The target was SynChlorMet cassette protein ScmD, or possibly one domain of it.

Target sequence: MIKSEDKPVRNEMLVLREEFDDWAILFDPDTGEGFGLNPVSVFVWKHLDGQNTMTEITKKVLAHFDETPENAHDEINEFVENLLKKGYAGYET

Starting nanobody, numbered sequentially along the chain: QVQLQESGGGLVQPGGSLRLSCAASGSISGILMLGWYRQPPGKQREWVATIFRDWEDYYADSVKGRFAISRDNAKNTVYLQMNDLKPEDTAVYYCNARKRGEASWGQGTQVTVSS

Every structure and every effect described here was computed by prediction rather than measured.

Round 1 combined L32->F in CDR1 with Y58->E in CDR2. L32 had rested against target E19 and I25, and Y58 against target F27 and P29. The variant ranked far lower, and no reliable pose emerged. A carboxylate probably suited the nonpolar patch under Y58 poorly, although the two substitutions could not be separated.

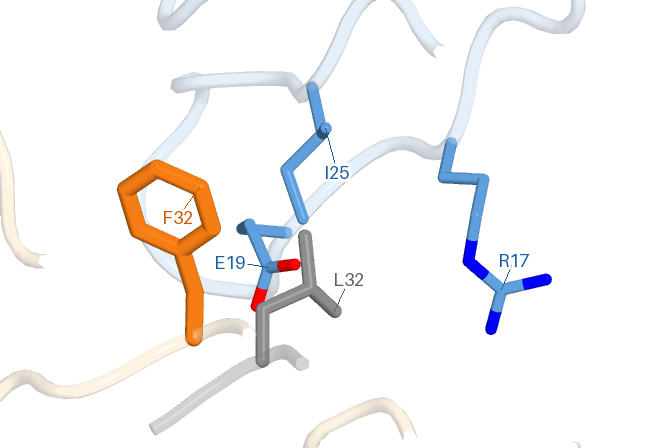
L32->F near target R17, E19 and I25, with the old side chain gray, the new one orange and target residues blue. These views use one predicted model apiece and draw its polar contacts as dashes; a bond that most other predictions lack is treated as absent in the text.

Round 2 made F52->V in CDR2 and R100->L in CDR3. F52 had packed against target R17 and F27, while R100 had formed a salt bridge with target D21 and touched W23. Predicted binding was much weaker, and the model could not place the nanobody confidently. Both replacements may have been too short to reach these partners.

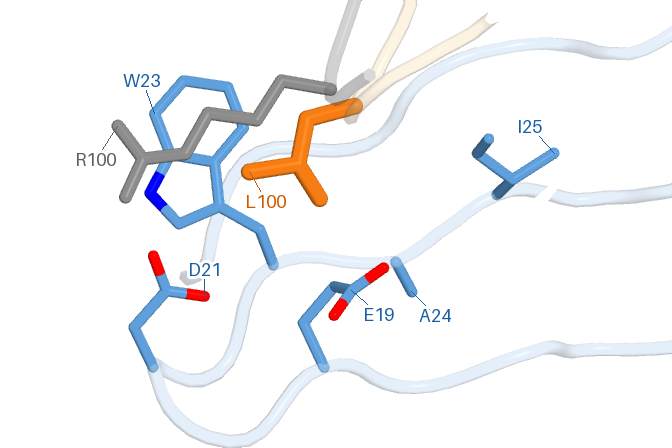
R100->L with target E19, D21, W23, A24 and I25.

Round 3 joined L32->F and R100->Y with A103->Q, at a CDR3 position with no steady contact. L32 had touched target E19 and I25, and R100 target D21 and W23. This design ranked higher and became the working design. F32 added target F20 to its partners, Y100 kept target W23 without the salt bridge, and Q103 stayed free. Aromatic packing plausibly helped, and the tolerance of F32 here pointed to Y58->E as the problem in round 1.

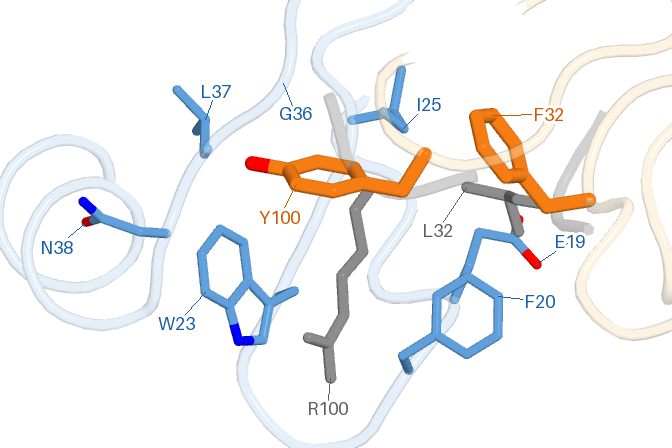
R100->Y and L32->F with target E19, F20, W23 and I25 among the residues drawn.

Round 4 introduced S29->F in CDR1 and G101->D in CDR3, where neither residue had a lasting target contact. Predicted binding was essentially unchanged, so neither was kept. The new side chains also found no steady partner, which probably explained the lack of effect.

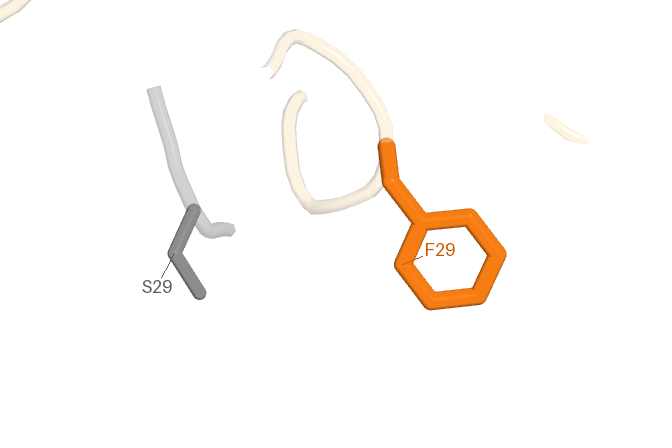
S29->F, with no target residue close enough to be drawn.

In round 5, S29->F and G101->D were accompanied by K99->V, another CDR3 position lacking steady contact. The variant ranked about level with the working design, which was retained. F29 grazed target F20, D101 grazed target G36 and V99 had no partner, apparently too little to matter.

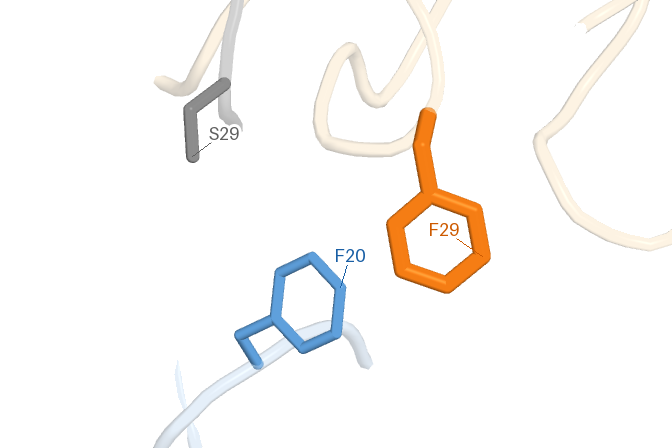
S29->F beside target F20.

Round 6 made G30->S in CDR1 with T50->I and Y58->R in CDR2. G30 had only brushed target F20, T50 had touched target F27, and Y58 now covered target V15, F27 and P29. The design ranked far worse and had no dependable pose. Putting a charge on the nonpolar patch was again a likely cause, though a bulkier residue at 50 could have contributed.

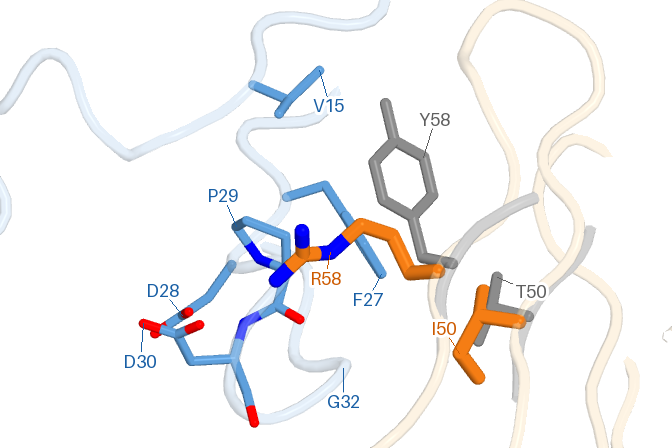
Y58->R and T50->I with target V15, F27, P29 and their neighbors.

Round 7 tested F52->Y, E56->D and Y100->D. F52 had lain against target R17 and F27, E56 in CDR2 had been salt-bridged to that arginine, and Y100 had packed on target W23. Predicted binding was sharply reduced, leaving no trustworthy pose to inspect. Aspartate at 100 removed a ring and may have been repelled by target D21, while the added hydroxyl at 52 may have been hard to bury.

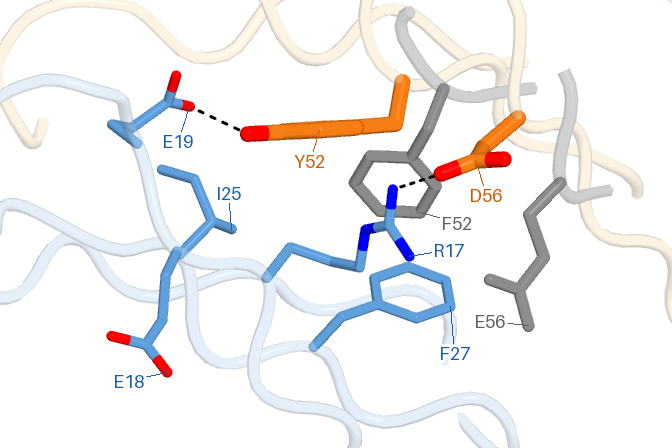
F52->Y and E56->D with target R17, E18, E19, I25 and F27.

Round 8 replaced two tyrosines through Y58->K and Y100->P. The first had covered target V15, F27 and P29, and the second target W23. The result ranked lower. K58 retained only target F27, P100 had no steady contact, and the pose shifted, separating binder T50 from target F27 and binder F32 from target E19. The two rings had probably helped hold the nanobody's orientation.

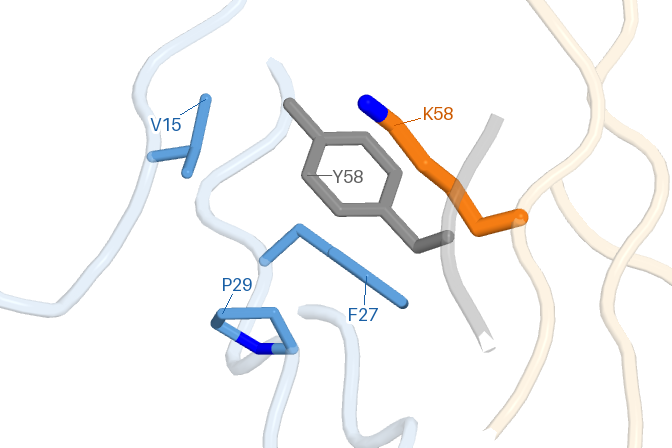
Y58->K with target V15, F27 and P29.

Round 9 comprised F32->L, F52->L and, in CDR2, R53->Q. F32 had contacted target E19, F20 and I25, F52 target R17 and F27, and R53 target F20. Predicted binding was weaker. Both L32 and Q53 lost target F20, and L52 lost target F27. The smaller side chains seemed to leave these target rings less well covered.

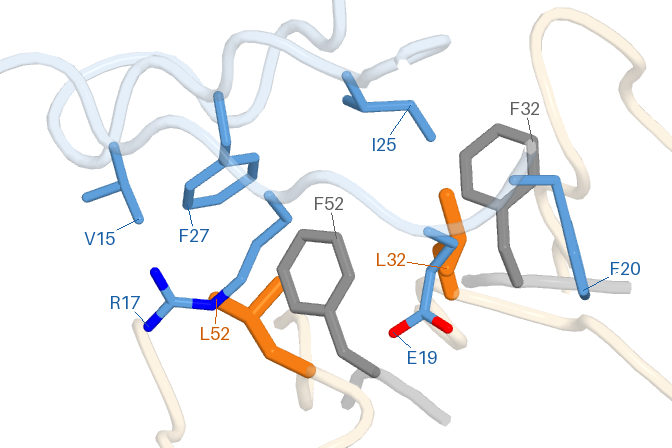
F32->L and F52->L with target R17, F20, I25 and F27 among the residues drawn.

Round 10 paired Y59->I in CDR2 with Y100->G. Y59 had just skimmed target P29, whereas Y100 had packed against target W23. This pair ranked worse than the working design. Neither replacement made a steady contact, and losing the tryptophan packing was probably the greater cost.

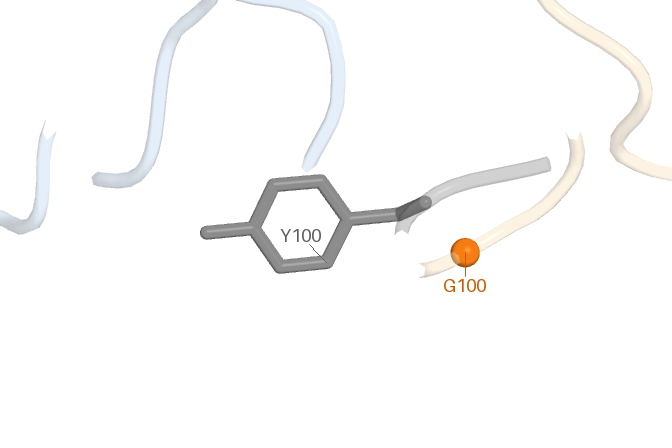
Y100->G, with no target residue close enough to be drawn.

Round 11 made two conservative substitutions, T50->V and E56->D, at residues that had respectively touched target F27 and paired with target R17. Predicted binding was reduced. V50 and D56 preserved both interactions, so the contacts did not explain the decline.

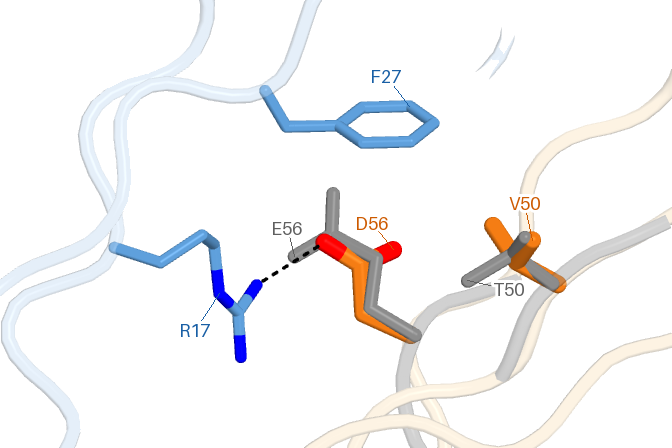
T50->V and E56->D with target R17 and F27.

Round 12 brought together Y58->F, R98->L and Y100->W. Y58 had packed on target V15, F27 and P29, R98 in CDR3 had lightly touched target G34, and Y100 had met target W23. The variant ranked lower. F58 kept the same partners, but L98 only grazed target I25, and W100 made no steady contact. An aromatic ring alone therefore seemed insufficient at 100, although the other substitutions could share the blame.

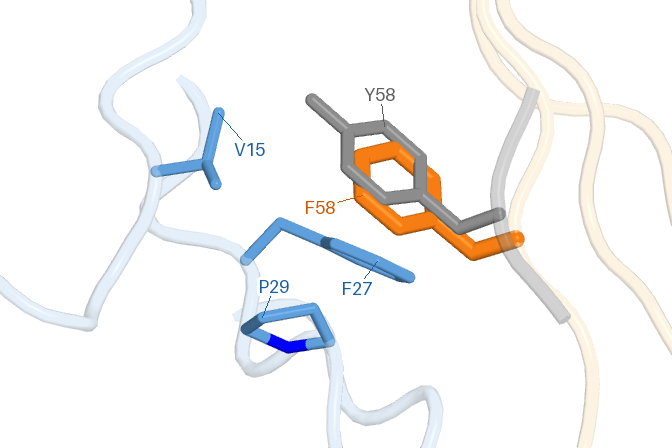
Y58->F with target V15, F27 and P29.

Round 13 combined G30->R, K99->V and G101->D. G30 had brushed target F20, and the other two had no steady partners. Predicted binding improved, and all three were carried forward. R30 packed on target F20 and formed a salt bridge with target D21, D101 touched target W23, and V99 remained free. Binder Y100 also gained a hydrogen bond to target D21, and binder R98 one to the backbone of target G34. Since the two CDR3 substitutions had brought no gain in round 5, the likeliest contributor was arginine, whose long chain and positive tip suited a ring beside an acid.

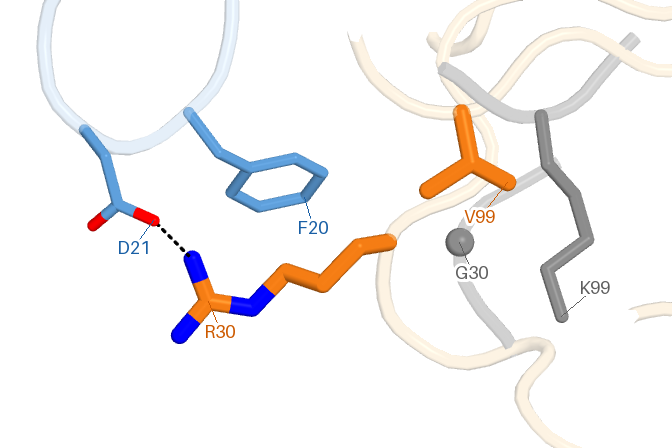
G30->R and K99->V with target F20 and D21.

Round 14 altered consecutive CDR2 residues with F52->I, R53->M and D54->P. F52 had packed on target R17 and F27, R53 had touched target F20 and formed a salt bridge with E19, and D54 had paired with target R17. The design ranked far lower, without a credible pose. Removing a ring and both charges probably undid the match to this surface, and proline may have distorted the loop.

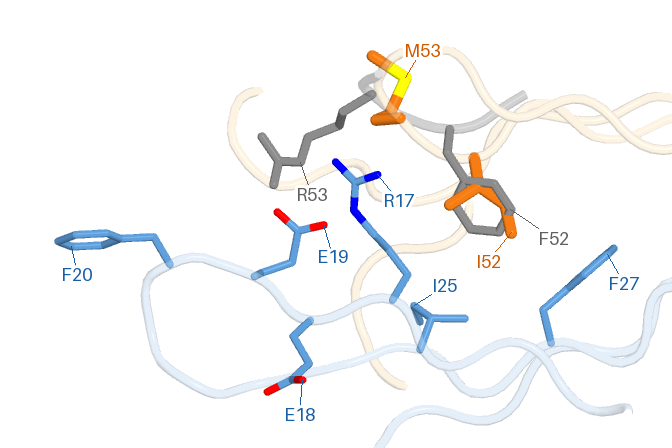
F52->I and R53->M with target R17, E19, F20 and F27 among the residues drawn.

Round 15 made S29->F alongside D57->T in CDR2. S29 now lay in slight contact with target F20, while D57 had no steady partner. Predicted binding was stronger, and this became the working design. F29 packed against target F20, whereas T57 stayed free. S29->F had brought no gain in rounds 4 and 5, so binder R30 may have helped position the ring, though an effect of D57->T could not be excluded.

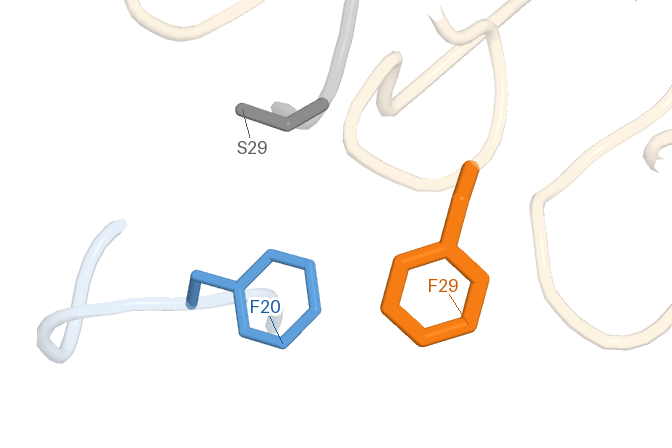
S29->F beside target F20.

Round 16 tested W55->G, E56->D and D101->S. W55 in CDR2 had no steady contact, E56 had paired with target R17, and D101 had touched target W23. The ranking hardly moved, and the substitutions were not adopted. G55 remained free, D56 kept the salt bridge and also packed on that arginine, and S101 still touched the tryptophan. Preserving these contacts apparently sufficed here, so aspartate at 56 was not always costly.

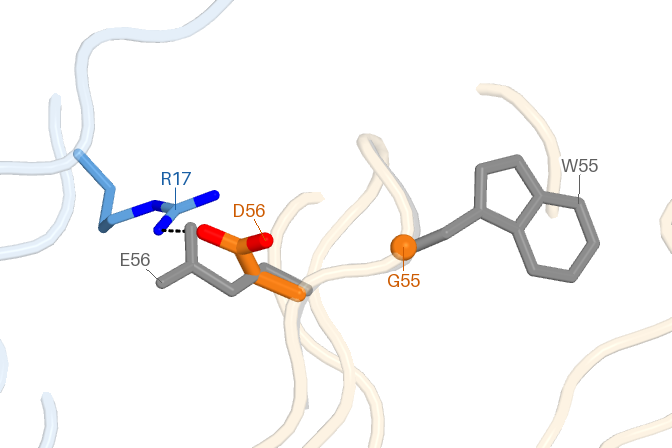
E56->D and W55->G with target R17.

Round 17 combined E56->D, Y58->E and Y100->G. E56 had paired with target R17, Y58 had covered target F27 and P29, and Y100 had packed on target W23 while hydrogen-bonding to D21. Predicted binding was far weaker, and no confident placement was found. Given the tolerance of D56 in round 16, losing both tyrosines was the more plausible cause.

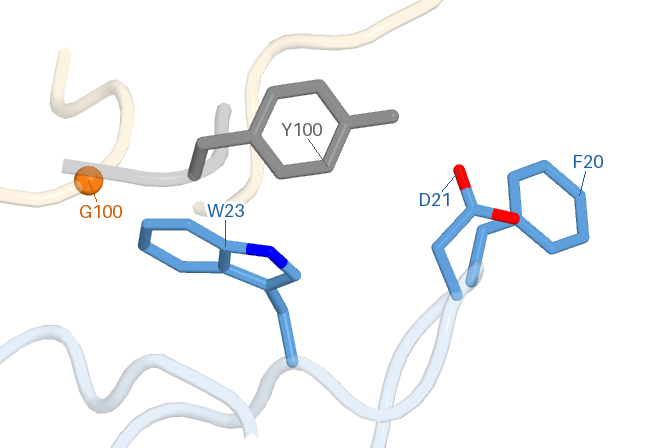
Y100->G with target F20, D21 and W23.

The best design overall came from round 15 and carried S29->F, G30->R, L32->F, D57->T, K99->V, R100->Y, G101->D and A103->Q. It ranked far higher than the starting nanobody, with a predicted interface of moderate confidence.

Final sequence: QVQLQESGGGLVQPGGSLRLSCAASGSIFRIFMLGWYRQPPGKQREWVATIFRDWETYYADSVKGRFAISRDNAKNTVYLQMNDLKPEDTAVYYCNARVYDEQSWGQGTQVTVSS

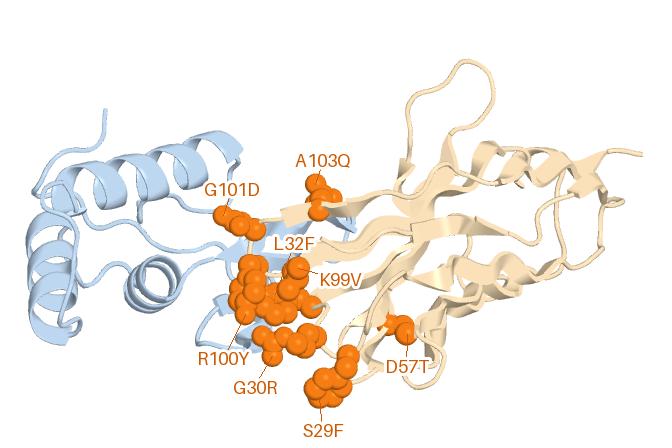
The final complex, with the target pale blue, the binder pale orange and side chains that differ from the start shown as orange spheres.

The predictions favored broad side chains over the target's exposed rings, flanked by complementary charges. Target F20 was best covered by phenylalanines at binder positions 29 and 32, together with an arginine at 30 that also reached target D21. Tyrosine at binder position 100 suited target W23 and D21. Around target F27, the preferred binder residues were F52, T50 and a ring at 58. Binder acids at 54 and 56 matched target R17, and binder R53 matched target E19. Binder R98 bonded to the backbone of target G34, while binder M33 and framework W47 packed nearby.

The predictions disfavored charge at binder position 58, smaller side chains at 52, replacement of Y100 and removal of the CDR2 salt bridges. Because substitutions were always tested in combination, these preferences remained inferences from recurring patterns.